Engineer: The target is a luciferase domain-containing protein from Streptomyces, possibly just one domain of it.

Target sequence: MTFPALPPREGERPRTGPEVPHLQLSQTSPAEVREGLLRWMDAALPGTDWGGSKVSAPGFAHVHADGSLHLALDPADRAAFLSSGWGEKHPLDDHGFNVVMLYAPRDRTELDVAKQVIAASYTYATGRAPMSDAAAA

Starting nanobody: EVQLVESGGGLVQPGGSLRLSCAASGRTFSINQMGWFRQAPGQEREFVALIMWGRGATDYSDSAKGRFTISRDNAKNTVYLQMNSLKPEDTGVYFCAALTLRDGATLYWGQGTQVTVSS

Computed backbone of the complex, before any changes:
């Protein structure tokens, strides 16, 4: 696995929609937390090339208005993540696509957990490590 | 607004090989992953192979492992499926798919290409 064991997520599982676009309906991110996540992604996860096109961090791992994300993870990380309580399968996962939902972080502590999961997804997809927190700050 | 066009299907004898191509056009910068799926008559569409954007991490169904290889050409926005040691049970329509994470994970399909493995 490319990230340490995640701490337990506090509270009830959030409500989510059963269909695509598969959105989070409760326990959404405060605007400040969502904005902090976007800033960190832009700084720490530089864009890469795919199919002749450059993909920026927002294009790589789209952050929904509710603060949740859809991500791909390697098989070992995916298994650990799905048992952690921090997310759930996307409806397309049952059809062979590699995609899970990461639940919206509600505060700075949860934002730090989200960063670990997003970083693992980035490394899985690109082979690159995120830039350090000092450079991202 | 991604368009996918498959090619390379055909009739082949058991043990033979085929190479499928899928050319992507439109907003290809938004593609997170691409894959191949297949559907035999009377069956549900099933996963065959997947390739991620960037470095191209891959995944395969159990039936494809060791026989099929998914690859890509970044300059041409094209993914390939090399199919070796083909068996009659590989017969079906092969669909290329692209998943974007924009708009809550949007899935695009090609029109499909027929693969027939028969004596």
């Amino acid at each position: 696995m490319t990230f340490p064991a995640l701490p337990p997520r506090e509270g009830e599982r959030p409500r989510t929609g059963p269909e695509v676009p598969h959105l989070q309906l409760s326990q959404t991110s405060p605007a400040e937390v969502r904005e902090g996540l976007l800033r960190w992604m832009d700084a720490a996860l530089p864009g890469t090339d795919w199919g002749g096109s450059k993909v920026s961090a927002p294009g790589f791992a789209h952050v929904h208005a509710d603060g949740s994300l859809h991500l791909a993870l390697d098989p070992a990380d995916r298994a650990a993540f799905l048992s952690s309580g921090w997310g759930e399968k996307h409806p397309l996962d049952d059809h062979g696509f590699n995609v899970v939902m990461l639940y919206a972080p509600r505060d700075r502590t949860e934002l730090d957990v989200a960063k670990q999961v997003i970083a693992a997804s980035y490394t899985y997809a690109t082979g690159r490590a995120p830039m350090s927190d000092a450079a991202a700050a | 607004e991604v368009q996918l066009v498959e090619s390379g299907g055909g009739l082949v004898q058991p043990g033979g090989s085929l190479r499928l191509s899928c050319a992507a056009s439109g907003r290809t910068f938004s593609i997170n992953q691409m894959g191949w799926f297949r559907q035999a008559p009377g069956q549900e569409r099933e996963f065959v192979a997947l390739i991620m954007w960037g470095r191209g991490a891959t995944d395969y169904s159990d039936s494809a492992k060791g026989r099929f290889t998914i690859s890509r050409d970044n300059a041409k926005n094209t993914v390939y499926l090399q199919m070796n040691s083909l068996k009659p049970e590989d017969t079906g329509v092969y669909f290329c798919a692209a998943l974007t994470l924009r708009d809550g994970a949007t899935l695009y399909w090609g029109q499909g290409t027929q693969v027939t493995v028969s004596s």

Where is the site?

Analyst: It spans several loops and neighboring strands and helices, including the target's Phe60, His70, Phe97 and Tyr124. Numbering runs sequentially along each chain, without an antibody scheme. Nothing here is measured: the structures are predictions, and each effect is judged from the computed interface.

Engineer: What happens with isoleucine 31 to threonine in CDR1 and leucine 101 to proline in CDR3?

Analyst: Predicted affinity is lower, so the starting design stays. Position 31 loses its packing on the target's Trp50, while Pro101 trades target His70 for Val55 and His62. The pose shifts too, obscuring each replacement's part.

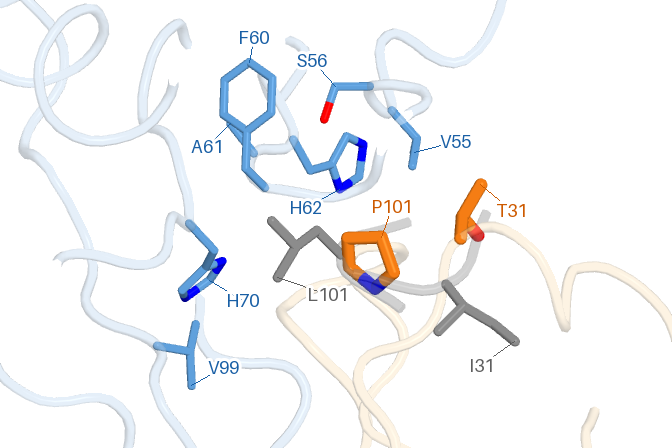
Leucine 101 to proline and isoleucine 31 to threonine near target Val55, Ser56 and His62, with old side chains gray, new ones orange and target residues blue. These views use one predicted model apiece and draw its polar contacts as dashes; the text follows the consensus of the predictions, so the two can differ.

Engineer: And methionine 52 to glutamine in CDR2, with alanine 105 to valine in CDR3?

Analyst: Predicted binding is stronger, and this becomes the working design. Gln52 keeps the target's Tyr124 and exchanges Ala72 for Ala125. The larger Val105 adds target His70 to its His90 contact. The binder's Arg102 also gains packing on target Asp49 and hydrogen bonds to nearby backbone, so better seating of CDR3 may contribute.

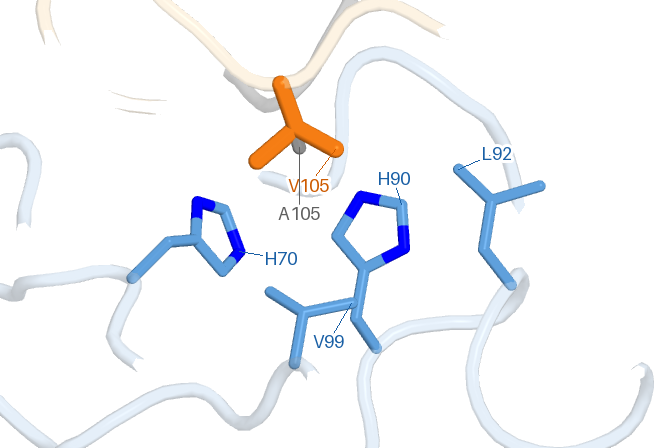
Alanine 105 to valine, with target His70, His90, Leu92 and Val99.

Engineer: How about leucine 101 to tryptophan and arginine 102 to leucine, both in CDR3?

Analyst: The calculation disfavors this mutant. Trp101 keeps the target contacts leucine now makes, Phe60, Ala61, Leu71 and Val99, and adds Gly59 and His62. But Leu102 has no lasting contact, where arginine formed a salt bridge with target Asp49 and hydrogen bonds to the backbone. That polar loss plausibly outweighs the added packing.

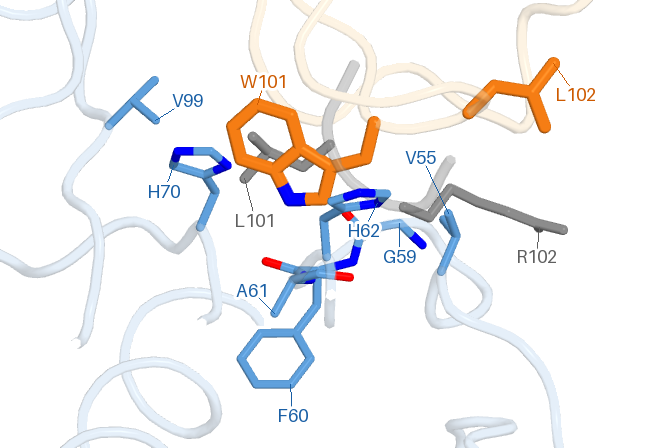
Leucine 101 to tryptophan and arginine 102 to leucine, with target Gly59, Phe60 and His62.

Engineer: What about aspartate 103 to asparagine and valine 105 to tyrosine in the same loop?

Analyst: Predicted affinity is much lower. Position 103 only grazes the target either way. Tyr105 keeps target His70 but loses His90, and the binder's Leu101 comes off target Ala61 and Leu71. The bulky ring may unseat the loop, though the lost charge could also matter.

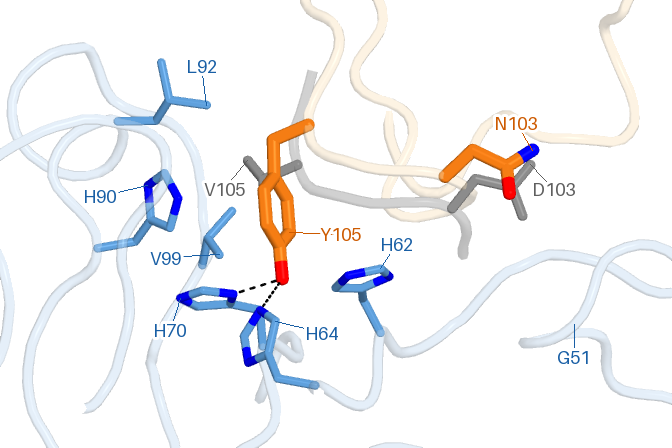
Valine 105 to tyrosine and aspartate 103 to asparagine, with target His62, His70 and His90.

Engineer: Suppose we take arginine 55 to threonine in CDR2 and leucine 101 to phenylalanine?

Analyst: The pair is predicted to be beneficial, and both join the working design. Thr55 keeps arginine's hydrogen bond to the target's Tyr124 backbone and packs on Ala125 and Thr126. Phe101 retains leucine's contacts, adds target Ala72 and makes a backbone hydrogen bond to His62. A flat, nonpolar ring seems to suit this largely hydrophobic pocket, though the credit cannot be divided.

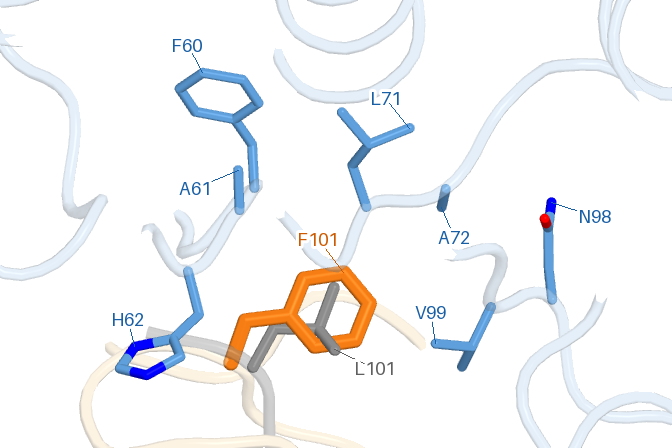
Leucine 101 to phenylalanine, with target Phe60, Ala61, Leu71, Ala72 and Val99.

Engineer: What do phenylalanine 101 to serine and arginine 102 to lysine do?

Analyst: They make predicted binding far weaker. Small, polar Ser101 merely brushes the pocket the ring fills. Lys102 still lies against the target's Asp49, but without the salt bridge. Positive charge alone apparently cannot hold the arrangement together once the pocket is vacated.

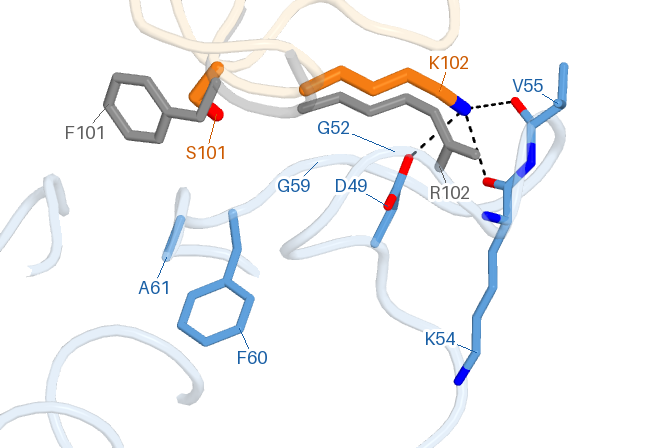
Arginine 102 to lysine and phenylalanine 101 to serine, with target Asp49, Val55 and Phe60.

Engineer: And phenylalanine 29 to aspartate in CDR1, with glycine 104 to phenylalanine in CDR3?

Analyst: This is predicted to be deleterious. Either residue at 29 only skims the target's Ala57 to Gly59. Phe104 reaches target Pro21 but loses glycine's backbone hydrogen bond to His62, perhaps because the loop needs glycine's flexibility to make it.

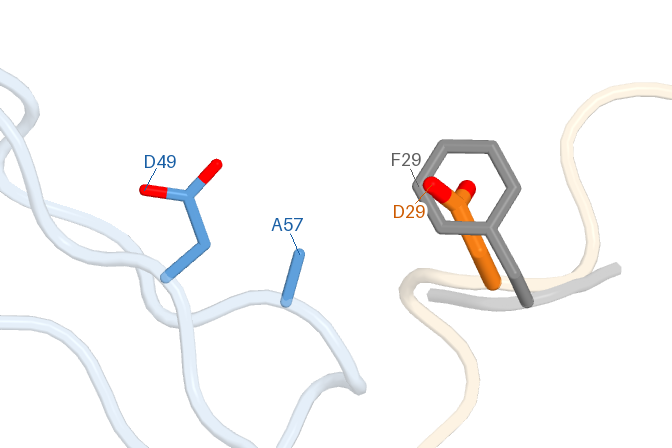
Phenylalanine 29 to aspartate, with target Asp49 and Ala57.

Engineer: How does glycine 54 to alanine in CDR2 fare with phenylalanine 101 to tyrosine?

Analyst: The calculation strongly disfavors it. Position 54 remains at the fringe, near target Ala125. Tyr101 keeps most of the pocket packing and adds hydrogen bonds to the target's Ala72 and Asn98 backbone. These contacts do not explain the drop; burying a hydroxyl or stiffening CDR2 might.

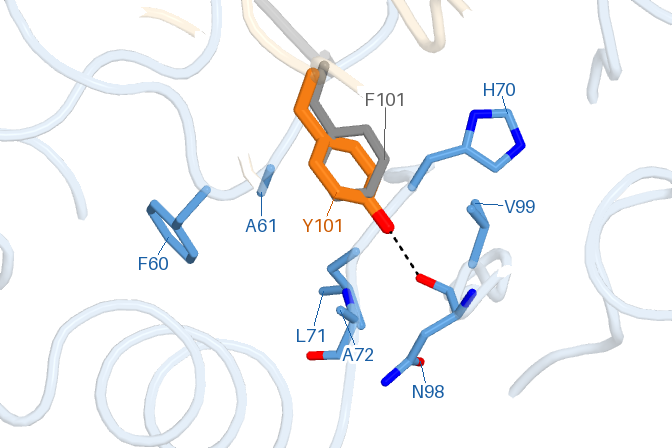
Phenylalanine 101 to tyrosine, with target Phe60, Leu71, Ala72 and Asn98.

Engineer: What about isoleucine 31 to leucine and asparagine 32 to leucine in CDR1?

Analyst: Predicted affinity ends up far lower. Position 31 is marginal before and after. Leu32 packs on the target's Phe60, but its hydrocarbon side chain cannot reproduce asparagine's hydrogen bond to the Gly59 backbone. That loss may matter, as may the binder's Arg102 losing its backbone bond to target His62.

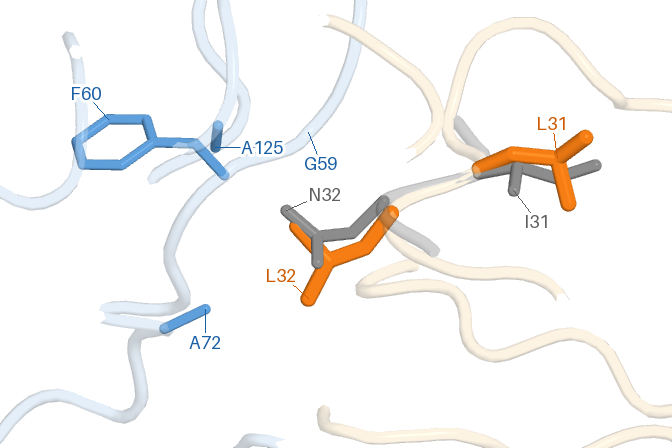
Asparagine 32 to leucine and isoleucine 31 to leucine, with target Gly59 and Phe60.

Engineer: And alanine 97 to methionine with phenylalanine 101 to valine, both in CDR3?

Analyst: The mutant is heavily disfavored by the calculation, and its placement is too uncertain to assign contacts. In the working design, the binder's Ala97 rests on the target's Phe97. Methionine might crowd that spot, and valine might underfill the pocket, but both are conjectures.

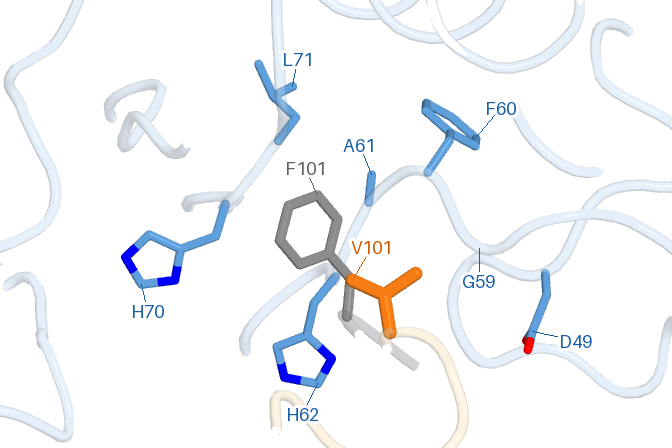
Phenylalanine 101 to valine, laid onto the working design's pose, with target Phe60, Ala61 and Leu71.

Engineer: What comes of methionine 34 to valine in CDR1 and leucine 107 to valine in CDR3?

Analyst: Predicted affinity is higher, and both are carried forward. Neither residue at 34 holds a target contact, and Val107 keeps target Phe97 while releasing Leu92. The binder's Phe101 gains target His70, and its Arg102 gains a hydrogen bond to target Lys54 while losing one to His62. The benefit may be indirect, since the replaced residues' own contacts do not explain it.

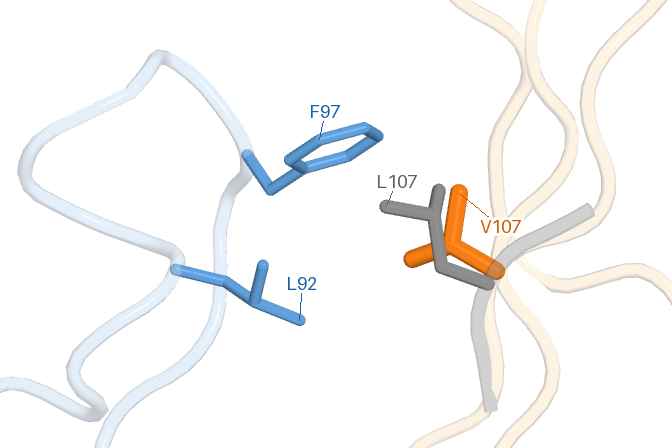
Leucine 107 to valine, with target Leu92 and Phe97.

Engineer: What if phenylalanine 101 to tyrosine comes with arginine 102 to phenylalanine?

Analyst: Predicted binding is weaker. Tyr101 occupies the pocket and hydrogen-bonds to the target's Asn98 backbone. Phe102 makes only glancing contact, giving up the salt bridge to target Asp49 and the bonds to the Gly52 and Lys54 backbone. An uncharged ring seems a poor match for that polar patch.

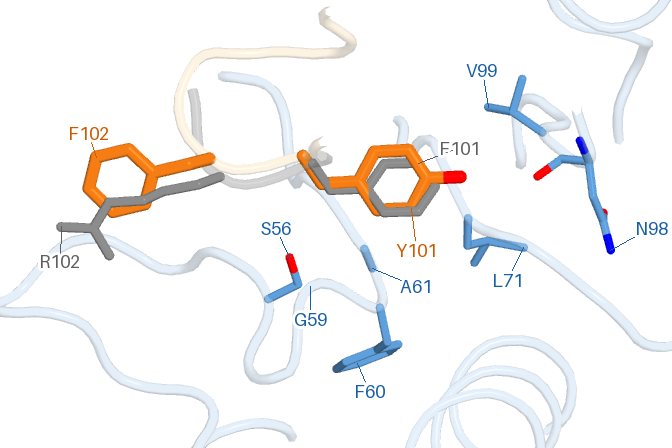
Phenylalanine 101 to tyrosine and arginine 102 to phenylalanine, with target Phe60, Leu71 and Asn98.

Engineer: How about asparagine 32 to alanine and phenylalanine 101 to glycine?

Analyst: That is predicted to be strongly deleterious. Ala32 touches the target's Gly59 without the hydrogen bond. Gly101 keeps the backbone bond to target His62 but has no side chain to pack, and the binder's Arg102 loses its salt bridge. The ring may help position its neighbor.

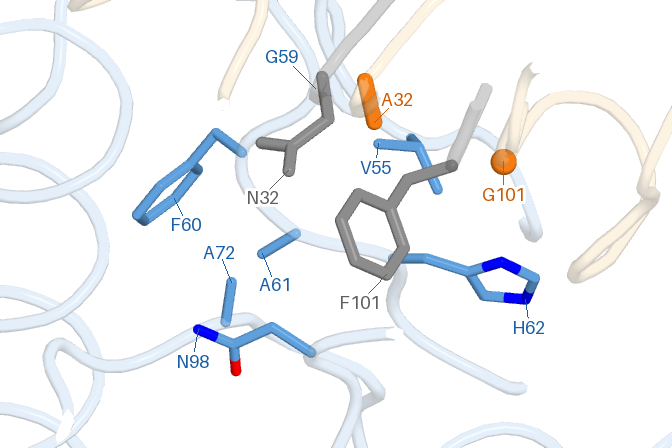
Phenylalanine 101 to glycine and asparagine 32 to alanine, with target Gly59, Phe60 and His62.

Engineer: And glutamine 52 to asparagine with phenylalanine 101 to glutamate?

Analyst: Predicted binding is much weaker. The shorter Asn52 scarcely reaches the target's Tyr124, on which glutamine packs. Of the ring's target contacts, Glu101 retains only Ala61. A carboxylate is probably costly to bury among these nonpolar residues.

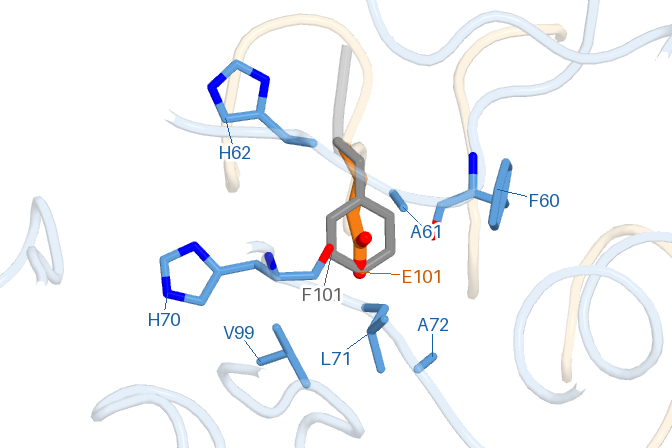
Phenylalanine 101 to glutamate, with target Phe60, Ala61, Leu71 and Val99.

Engineer: What about aspartate 59 to glycine in CDR2 and valine 107 to alanine?

Analyst: The pair is predicted to be neutral, so the working design stands. The binder's Asp59 only brushes target Pro75, leaving glycine little to lose. Ala107 still packs on target Phe97, suggesting that a small side chain suffices there.

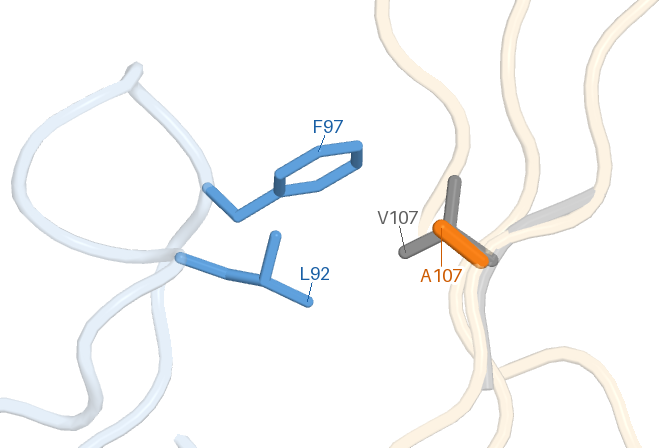
Valine 107 to alanine, with target Leu92 and Phe97.

Engineer: And threonine 55 to asparagine with phenylalanine 101 to methionine?

Analyst: Predicted affinity is lower. Asn55 preserves the hydrogen bond to target Tyr124 but packs there instead of on Ala125 and Thr126. Met101 holds target Ala61, Leu71 and Val99 while losing Phe60, His70 and Ala72. Its flexible chain seems to fill the pocket less fully than the ring.

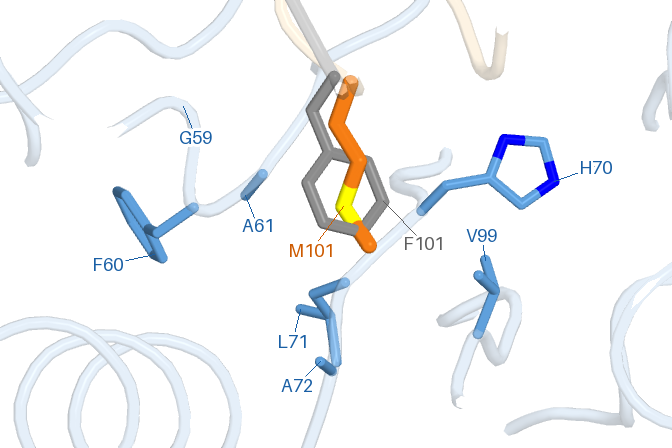
Phenylalanine 101 to methionine, with target Phe60, His70, Leu71 and Ala72.

Engineer: Which design comes out best overall?

Analyst: The working design, carrying Val34, Gln52, Thr55, Phe101, Val105 and Val107. Its modelled interface is confident, and its predicted binding is far stronger than the starting nanobody's.

Final sequence: EVQLVESGGGLVQPGGSLRLSCAASGRTFSINQVGWFRQAPGQEREFVALIQWGTGATDYSDSAKGRFTISRDNAKNTVYLQMNSLKPEDTGVYFCAALTFRDGVTVYWGQGTQVTVSS

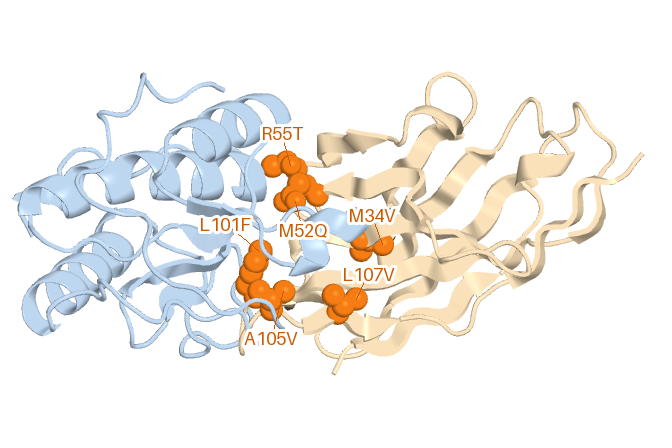
The whole final complex, with the target pale blue, the binder pale orange and side chains that differ from the start as orange spheres.

Engineer: So what does this target want from a binder?

Analyst: Replacements come in pairs, so single-position preferences are inferences. The predictions favor a CDR3 with phenylalanine at 101 for the hydrophobic pocket, arginine at 102 for target Asp49 and nearby backbone, glycine at 104, and compact valine at 105 against the target's histidines. The binder's Phe37, Ala97, Leu99, Trp109 and a small nonpolar residue at 107 surround the target's Phe97. Its Asn32 and Gln33 supply hydrogen bonds to target backbone, while its Gln52 and Thr55 engage the helix bearing target Tyr124.

The predictions disfavor mutants with small, polar or charged residues at 101, and those with tryptophan, tyrosine or methionine there also fall short. They likewise argue against hydrophobic replacements at 32 or 102 and bulky rings at 104 or 105.